Nanobody substitutions at the surface of YodB

YodB is a bacterial transcriptional regulator of the helix-turn-helix type.

Target sequence: MARREQLADNTHEPLAKLLRILSSPWTMLLLHRLHVEGPKRFGELKRRLGAISTKTLTERLRMLEGEGWLTRHYEPTVPPQVTYAITERVLELDGVMQELDRIAERWYGQDRK

The site spans a helix and loop from His35 to Pro39, strands carrying Thr71, His73 and Ile86, and a helical stretch with Glu88, Leu91 and Asp94. The binder is a 119-residue nanobody. Both chains are numbered sequentially, without an antibody numbering scheme.

Starting nanobody: QVQLVESGGGLVQPGGSLRLSCAASGFTISDYQMYWVRQAPGKGPEWLSHMSVKGNYIKYTDSVKGRFTISRDNAKNTLYLQMNSLKPDDTAVYYCVALGASPGGSSYWGQGTQVTVSS

In silico complex, binder last:
């Protein structure tokens, strides 16, 4: 049986990788907007996130696409527009996001006053 | 060669039902994420429902949840939207949209079908 110190090495552990991605600033909110509201263009997503910088949003979108969590799609418009959509991986998080919504409402729902 | 064709729209009274169809040709719909989208005059597009490539995840926007049902028939290469308890606010052009699973993939849109809910 492997020793616990070897099992505690999380350099390549799947959960550690998942949590590093999710914990990047803005990432969970970005995914939540796309999950709940559907595909969005860059400017729409930036407006829905609020104070995110263009540089930060660009970096997050490139990282998430590289991980296979988002895809980019060209729309048949003039000029052509790029739309970001979630993939199957993000759909698997639906239950997690719903539970986070429920908990956030329970803990912070009174703060809206 | 690639085509999505919506049908089944029309005029219906409030409380009524319609079933929209979206027939695909030139590609296999089960290889794509499929959406229903509507656009009312003067409004931006509203993404109503999403079916994953595998069909095992289905999402609805709150405005239609409980009233609309997305489904597909892979043998007929056709996507459906069953719309019940229709309201005047549901009046719009309805589109089906296919988004490829690969990065940088194209989207395909149908021409749209008009749904009008009015007494």
């Amino acid at each position: 049986m492997a020793r616990r110190e070897q099992l505690a090495d999380n350099t390549h552990e799947p959960l550690a990788k998942l949590l590093r991605i999710l914990s990047s600033p803005w990432t969970m909110l970005l995914l939540h907007r796309l999950h709940v509201e559907g595909p969005k263009r860059f400017g729409e997503l930036k407006r829905r996130l609020g104070a995110i910088s263009t540089k930060t949003l660009t970096e997050r979108l490139r990282m998430l696409e590289g991980e296979g969590w988002l895809t980019r799609h060209y729309e048949p418009t003039v000029p052509p527009q790029v739309t970001y959509a979630i993939t199957e991986r993000v759909l698997e998080l639906d239950g997690v996001m719903q539970e986070l919504d429920r908990i956030a409402e329970r803990w912070y729902g009174q703060d809206r006053k | 060669q690639v085509q999505l064709v919506e049908s089944g729209g029309g005029l219906v009274q409030p409380g009524g039902s319609l079933r929209l169809s979206c027939a695909a040709s030139g590609f296999t719909i089960s290889d794509y994420q499929m959406y229903w989208v509507r656009q009312a005059p003067g409004k931006g597009p509203e993404w109503l429902s999403h079916m994953s490539v595998k069909g095992n995840y289905i999402k609805y926007t709150d405005s239609v949840k409980g009233r609309f049902t997305i489904s597909r028939d892979n043998a007929k290469n056709t996507l459906y939207l069953q719309m019940n308890s229709l309201k005047p606010d549901d009046t719009a052009v309805y589109y089906c949209v296919a988004l490829g699973a690969s990065p940088g993939g194209s989207s395909y849109w149908g021409q749209g079908t008009q749904v009008t809910v009015s007494s």

All structures and binding outcomes here are computational estimates, and none has been measured. Each design makes substitutions in the best nanobody so far, the incumbent, and is compared with it.

What do p.Ser106Leu and p.Ser107Leu do in CDR3? Predicted binding is essentially unchanged, and the starting design remains the incumbent. Ser107 hydrogen-bonds to target Glu75 and the Tyr74 backbone. Leu107 instead packs against target His73, Glu75 and Thr83, with a backbone-to-backbone bond to Tyr74. Position 106 goes from grazing target His73 to resting on Tyr74. The added packing may simply offset the lost polar contact.

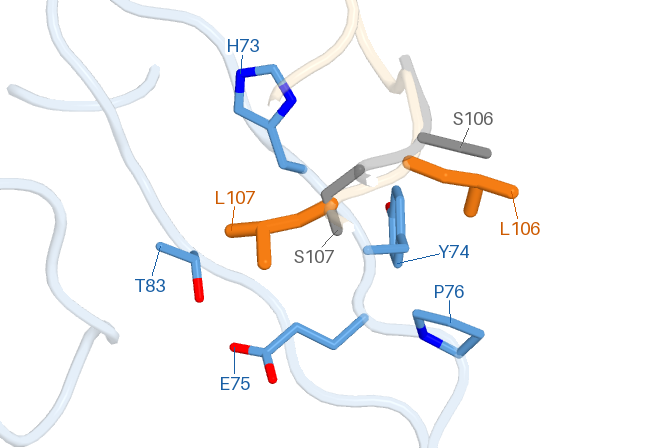
Close-up of p.Ser107Leu and p.Ser106Leu by target His73, Tyr74 and Glu75, with old side chains gray, new ones orange and target residues blue. Here and below, any dashes link polar atoms that lie close in one sampled model; the discussion ignores those that don't recur across predictions.

How does CDR2 fare with p.Ser52Glu and p.Lys59Asp? Predicted binding is far weaker, and both are discarded. Ser52 lies at the edge of target Glu88 and Leu91, and Lys59 leans on target His35. The new design has no reliably modelled placement, but adding acids and removing a positive charge near an acidic surface plausibly causes repulsion.

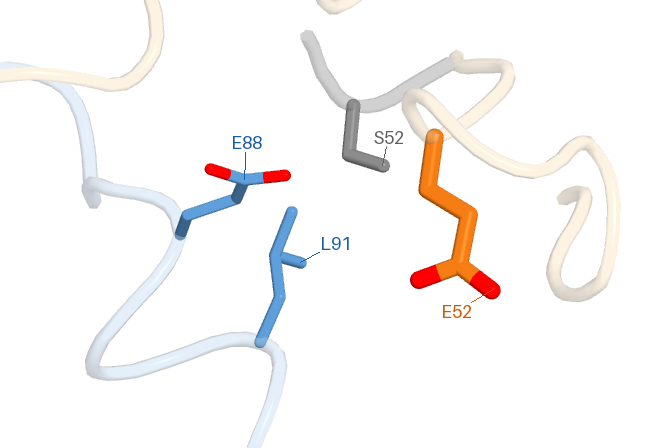
The p.Ser52Glu substitution beside target Glu88 and Leu91.

What follows from p.Tyr35Val in CDR1 with p.Ser107Ala in CDR3? This design comes out far behind in the prediction and is dropped, with no dependable arrangement to inspect. Binder Tyr35 normally rests on target Pro39, which a short valine may not reach. Alanine removes the Ser107 hydroxyl, but leucine did so without a net cost. Suspicion therefore falls on the lost ring, although its effect is not isolated.

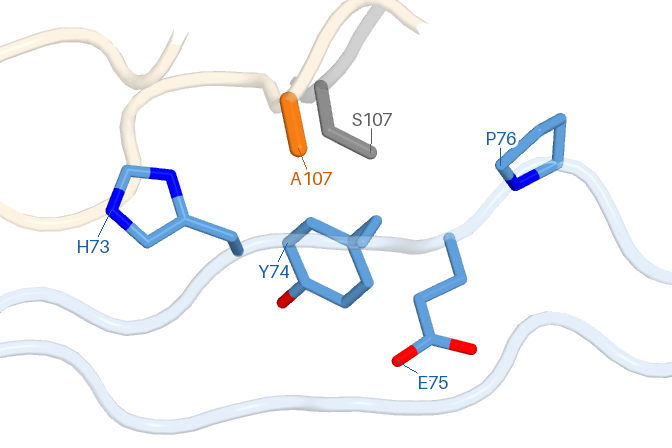
The p.Ser107Ala substitution with target His73, Tyr74, Glu75 and Pro76.

What happens when CDR3 takes p.Leu99Gln and p.Gly105His? The calculation strongly disfavors the pair and settles on no convincing complex, so the incumbent stays. In the incumbent, Leu99 packs against target His73, and the Gly105 backbone hydrogen-bonds to the same residue. A polar amide may be a poor replacement for leucine against that ring, though the histidine could also disturb the loop.

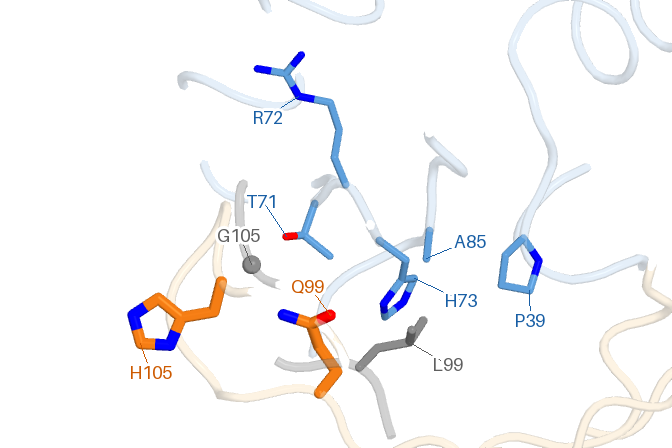
The p.Leu99Gln and p.Gly105His substitutions near target Pro39, Arg72 and His73.

Where do p.Val53Ser and p.Tyr57Phe in CDR2 leave the nanobody? Predicted binding is improved, and this becomes the incumbent. Ser53 keeps valine's backbone hydrogen bond to target Glu88 and adds one through its side chain, a natural use for a hydroxyl beside a carboxylate. Phe57 retains the packing on target Leu91 and also meets Asp94. Elsewhere, binder Gln33 settles against target Glu88, and framework Trp47 bonds to the target Pro39 backbone. Either substitution, or both, could be responsible.

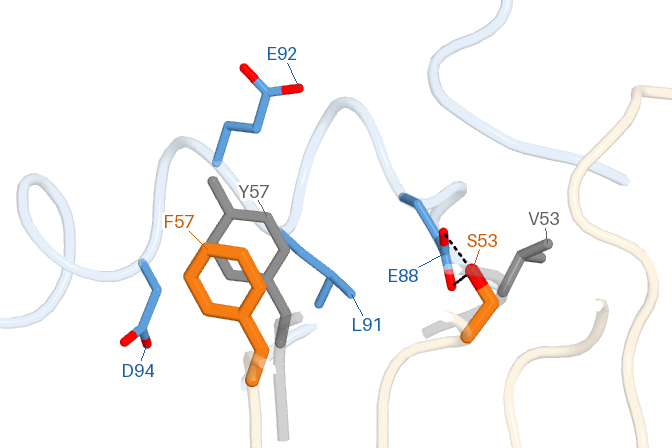
The p.Tyr57Phe and p.Val53Ser substitutions facing target Glu88, Leu91 and Asp94.

What is the effect of p.Ile29Val in CDR1 and p.Ser102Thr in CDR3? Predicted binding is about the same, so neither is kept. Position 29 has no lasting contact with the target in either form, and position 102 only brushes target Thr71 before and after. Conservative changes at the margins apparently matter little.

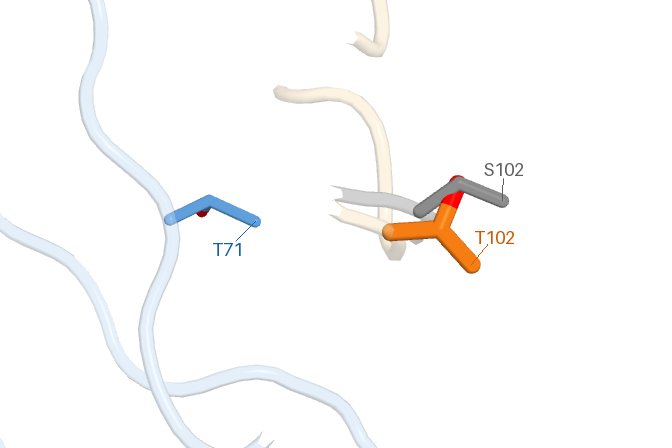
The p.Ser102Thr substitution near target Thr71.

How do p.Gln33Leu in CDR1 and p.Ser52Asn and p.Phe57Gln in CDR2 compare? Together they fall far behind in the prediction and are set aside. Leu33 packs on target Thr87 and Leu91 but cannot make glutamine's hydrogen bond to the Ile86 backbone. Asn52 moves into contact with target Leu91, while Gln57 gives up that leucine and keeps only Asp94. Binder His50 also leaves Leu91, and Trp47 loses its bond to target Pro39. A lost polar anchor and amides around a hydrophobic residue are both plausible costs.

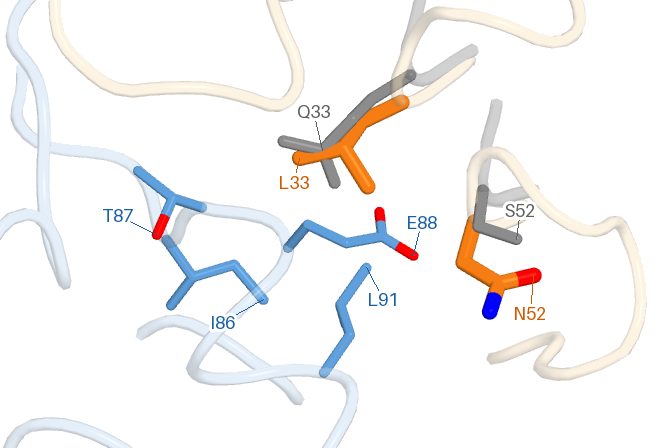
The p.Gln33Leu and p.Ser52Asn substitutions with target Ile86, Thr87, Glu88 and Leu91.

What comes of p.Phe57Asn in CDR2 with p.Gly100Asn and p.Gly104His in CDR3? Predicted binding is sharply reduced, and the incumbent holds. Asn57 gains a hydrogen bond to target Asp94 but loses the ring's packing on Leu91. Position 100 still only grazes target His73, and position 104 loses its faint contact with target Thr71. An exposed hydrogen bond may be poor compensation for hydrophobic cover, although replacing the glycines could also strain CDR3.

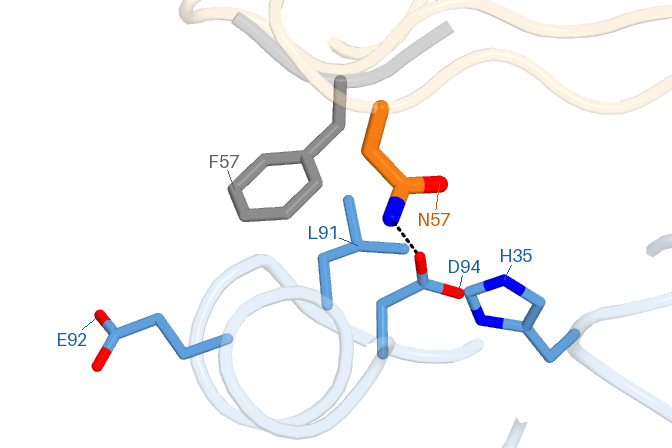
The p.Phe57Asn substitution among target His35, Leu91, Glu92 and Asp94.

What about p.Asn56Asp in CDR2 with p.Ser102Thr and p.Gly105Gln in CDR3? This design comes out ahead in the prediction, and all three are carried forward. Position 56 has no persistent target contact before or after, Thr102 skims target Thr71 as serine did, and Gln105 loses glycine's marginal contact with target His73. The contacts do not explain the gain.

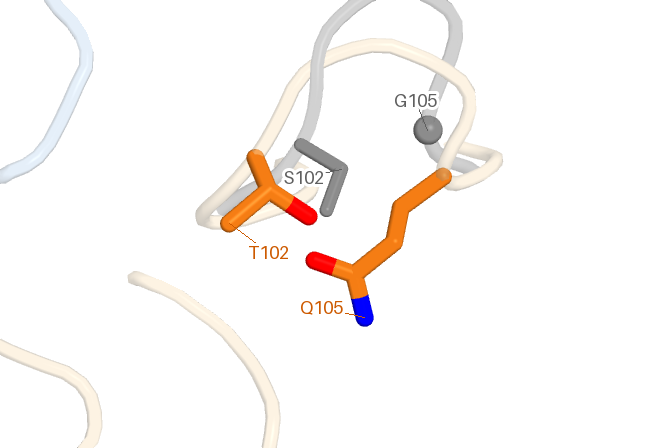
The p.Ser102Thr and p.Gly105Gln substitutions, with no target residue near enough to be drawn.

What if p.Ser53Val and p.Phe57Tyr restore those starting residues? Predicted binding is weaker, so serine and phenylalanine stay. Val53 keeps the backbone bond to target Glu88 but replaces the side-chain bond with packing. Tyr57 covers target His35, Leu91 and Asp94, as Phe57 does in this incumbent, and adds a hydrogen bond to His35. Binder Gln33 loses its packing on target Glu88. The reversal supports the Ser53 and Phe57 pair without separating their contributions.

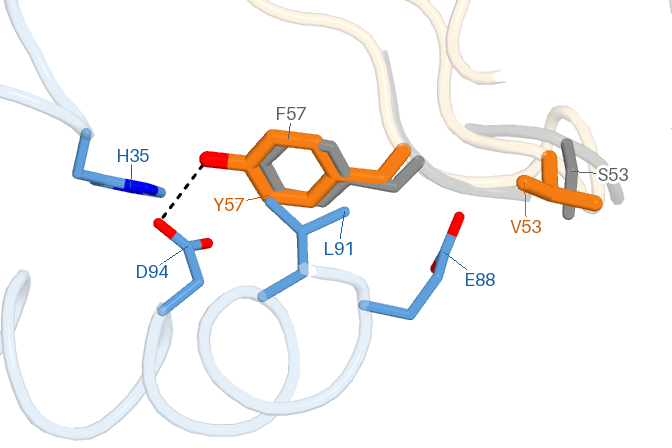
The p.Phe57Tyr and p.Ser53Val substitutions against target His35, Glu88, Leu91 and Asp94.

How does the calculation treat p.Ser52Asp in CDR2 with p.Ala101Gly in CDR3? It heavily disfavors them, and neither is retained. Where serine made only glancing contact, Asp52 presses a negative charge against target Glu88. Gly101 loses alanine's packing on that glutamate and merely skirts target Thr71 and Thr87. A new salt bridge from binder Lys59 to target Asp94 does not rescue the design. Repulsion is a likely cause, consistent with the earlier glutamate at 52, though the lost methyl group may contribute.

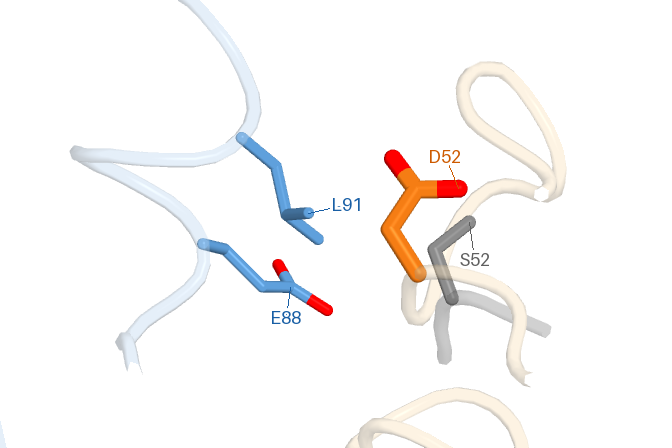
The p.Ser52Asp substitution next to target Glu88 and Leu91.

What results from p.Gly100Ala and p.Ser107Gly in CDR3? Predicted binding is stronger, making this the new incumbent. Ala100 packs on target Thr71, which glycine hardly reached. Ser107, which by now packs on target His73, gives way to a glycine whose backbone hydrogen-bonds to it. Binder Ala101 gains a backbone-to-backbone bond with target Glu88, and Pro103 meets target Gly68, although binder Trp47 and Lys59 leave target Gly38 and His35, respectively. Together, a small added side chain and a more flexible backbone seem to seat the loop better.

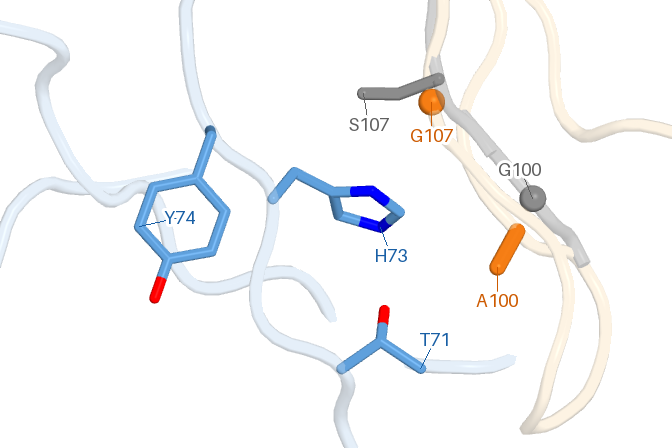
The p.Gly100Ala and p.Ser107Gly substitutions along target Thr71, His73 and Tyr74.

How much do p.Thr102Val and p.Ser106Pro in CDR3 matter? The prediction is effectively level, and the incumbent stands. Thr102 lightly touches target Thr71 and Thr87, and valine only the latter. Pro106 stays at the fringe of target His73, like serine. Neither hydroxyl appears important at these peripheral positions.

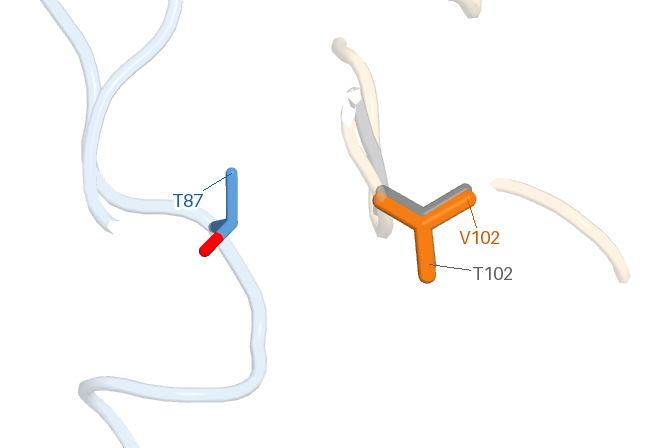
The p.Thr102Val substitution near target Thr87.

What does the nanobody make of p.Ser52Ala in CDR2 and p.Leu99Tyr in CDR3? Predicted binding is reduced, and both are passed over. Ala52, like serine, scarcely contacts target Glu88 and Leu91. Tyr99 keeps leucine's present packing on target Pro39 and His73 and extends to Ala85. However, binder Ala100 leaves target Thr71, and Ala101 loses both its packing and its backbone bond with target Glu88. The larger ring may displace the neighboring loop, though a cost from alanine cannot be excluded.

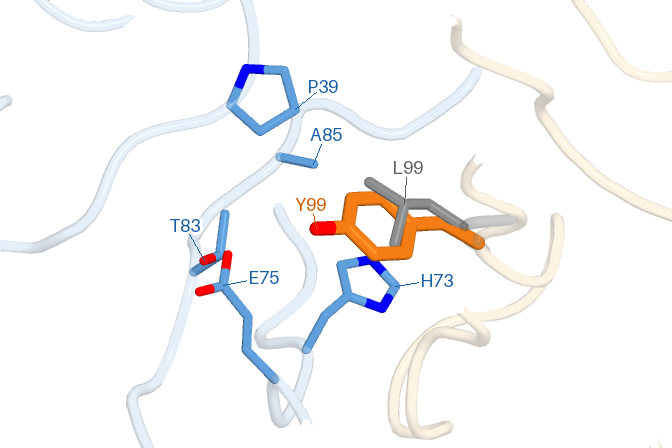
The p.Leu99Tyr substitution amid target Pro39, His73 and Ala85.

What happens if p.Ser52Tyr and p.Phe57Ser move the aromatic ring within CDR2? The design lands far behind in the prediction and is not kept. Unlike the small serine, Tyr52 hydrogen-bonds to target His35 and packs on His35, Ile86 and Leu91. Ser57 abandons target Leu91 and Asp94 and only grazes His35. Binder Gln33, Trp47 and His50 lose contacts with target Glu88, Pro39 and Leu91, respectively. The relocated ring seems to make its contacts at the expense of the surrounding interface.

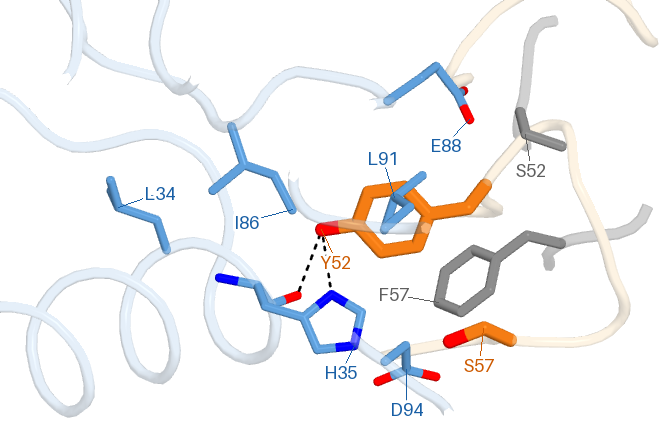
The p.Ser52Tyr and p.Phe57Ser substitutions with target His35, Ile86, Leu91 and Asp94.

How does p.Phe57Tyr in CDR2 combine with p.Leu99Phe in CDR3? Predicted binding is much weaker, leaving the incumbent in place. Tyr57 again preserves the ring's packing and adds a hydrogen bond to target His35. Phe99 adds target Ala85 to leucine's contacts, and binder Ala100 again loses target Thr71. This echoes Tyr99 and suggests crowding, but Tyr57 has also appeared in a disfavored design, so the cost cannot be assigned.

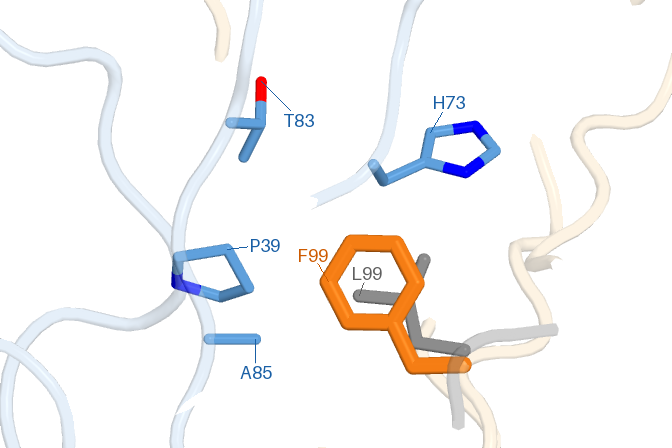
The p.Leu99Phe substitution beside target Pro39, His73, Thr83 and Ala85.

What is the result of p.Ala100Ile, p.Ala101Val and p.Thr102Phe in CDR3? They are strongly disfavored by the calculation and are dropped. In the incumbent, Ala100 and Ala101 fit against target Thr71 and Glu88, respectively, with Thr102 at the periphery. No trustworthy complex emerges after the change, but three consecutive larger side chains probably overfill this close approach.

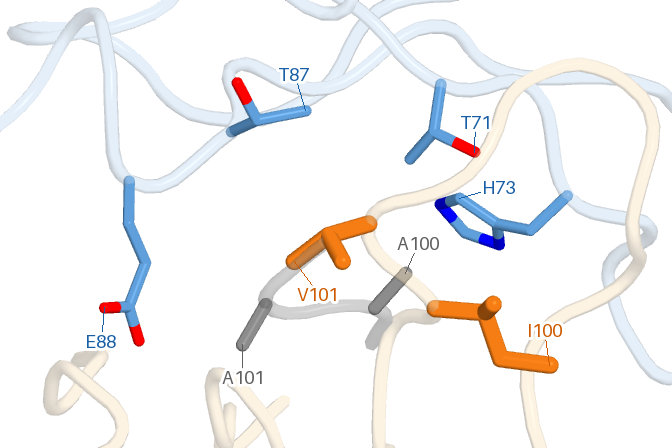
The p.Ala100Ile and p.Ala101Val substitutions with target Thr71, His73, Thr87 and Glu88.

The best design overall carries p.Val53Ser, p.Asn56Asp, p.Tyr57Phe, p.Gly100Ala, p.Ser102Thr, p.Gly105Gln and p.Ser107Gly. Its predicted binding is far stronger than that of the start, and its interface is modelled with confidence.

Final nanobody: QVQLVESGGGLVQPGGSLRLSCAASGFTISDYQMYWVRQAPGKGPEWLSHMSSKGDFIKYTDSVKGRFTISRDNAKNTLYLQMNSLKPDDTAVYYCVALAATPGQSGYWGQGTQVTVSS

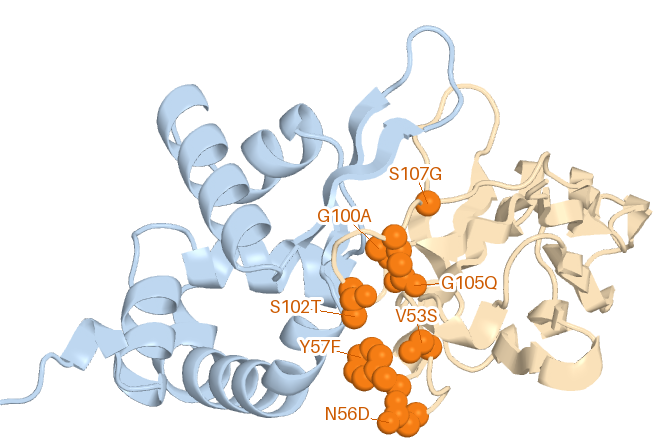
The whole final complex, with the target pale blue, the binder pale orange and side chains that differ from the start as orange spheres.

Because substitutions came in groups, the preferences at single positions are inferences. Around target Glu88, the predictions favor neutral hydrogen-bond donors: the binder's Ser53 hydroxyl, its Ala101 backbone, and Gln33, which bonds to the nearby target Ile86 backbone. Over target Leu91 they favor phenylalanine at binder position 57, with His50 alongside. Target Pro39 is covered by binder Tyr35, Trp47 and Leu99, while Lys59 rests on target Val36 and framework Trp109 on target His73, Glu75 and Pro76.

In CDR3, the predictions favor a compact fit against target Thr71 and His73, with leucine at 99, alanines at 100 and 101, and glycine at 107. Positions 102 and 106 are more forgiving. Binder position 52 fares best as serine, and acids there, beside target Glu88, are particularly suspect. The predictions also argue against polar replacements for the ring at 57, a small side chain at 35, glutamine or an aromatic at 99, and bulk across 100 to 102. Extra contacts at one position are of little predicted value when they dislodge its neighbors.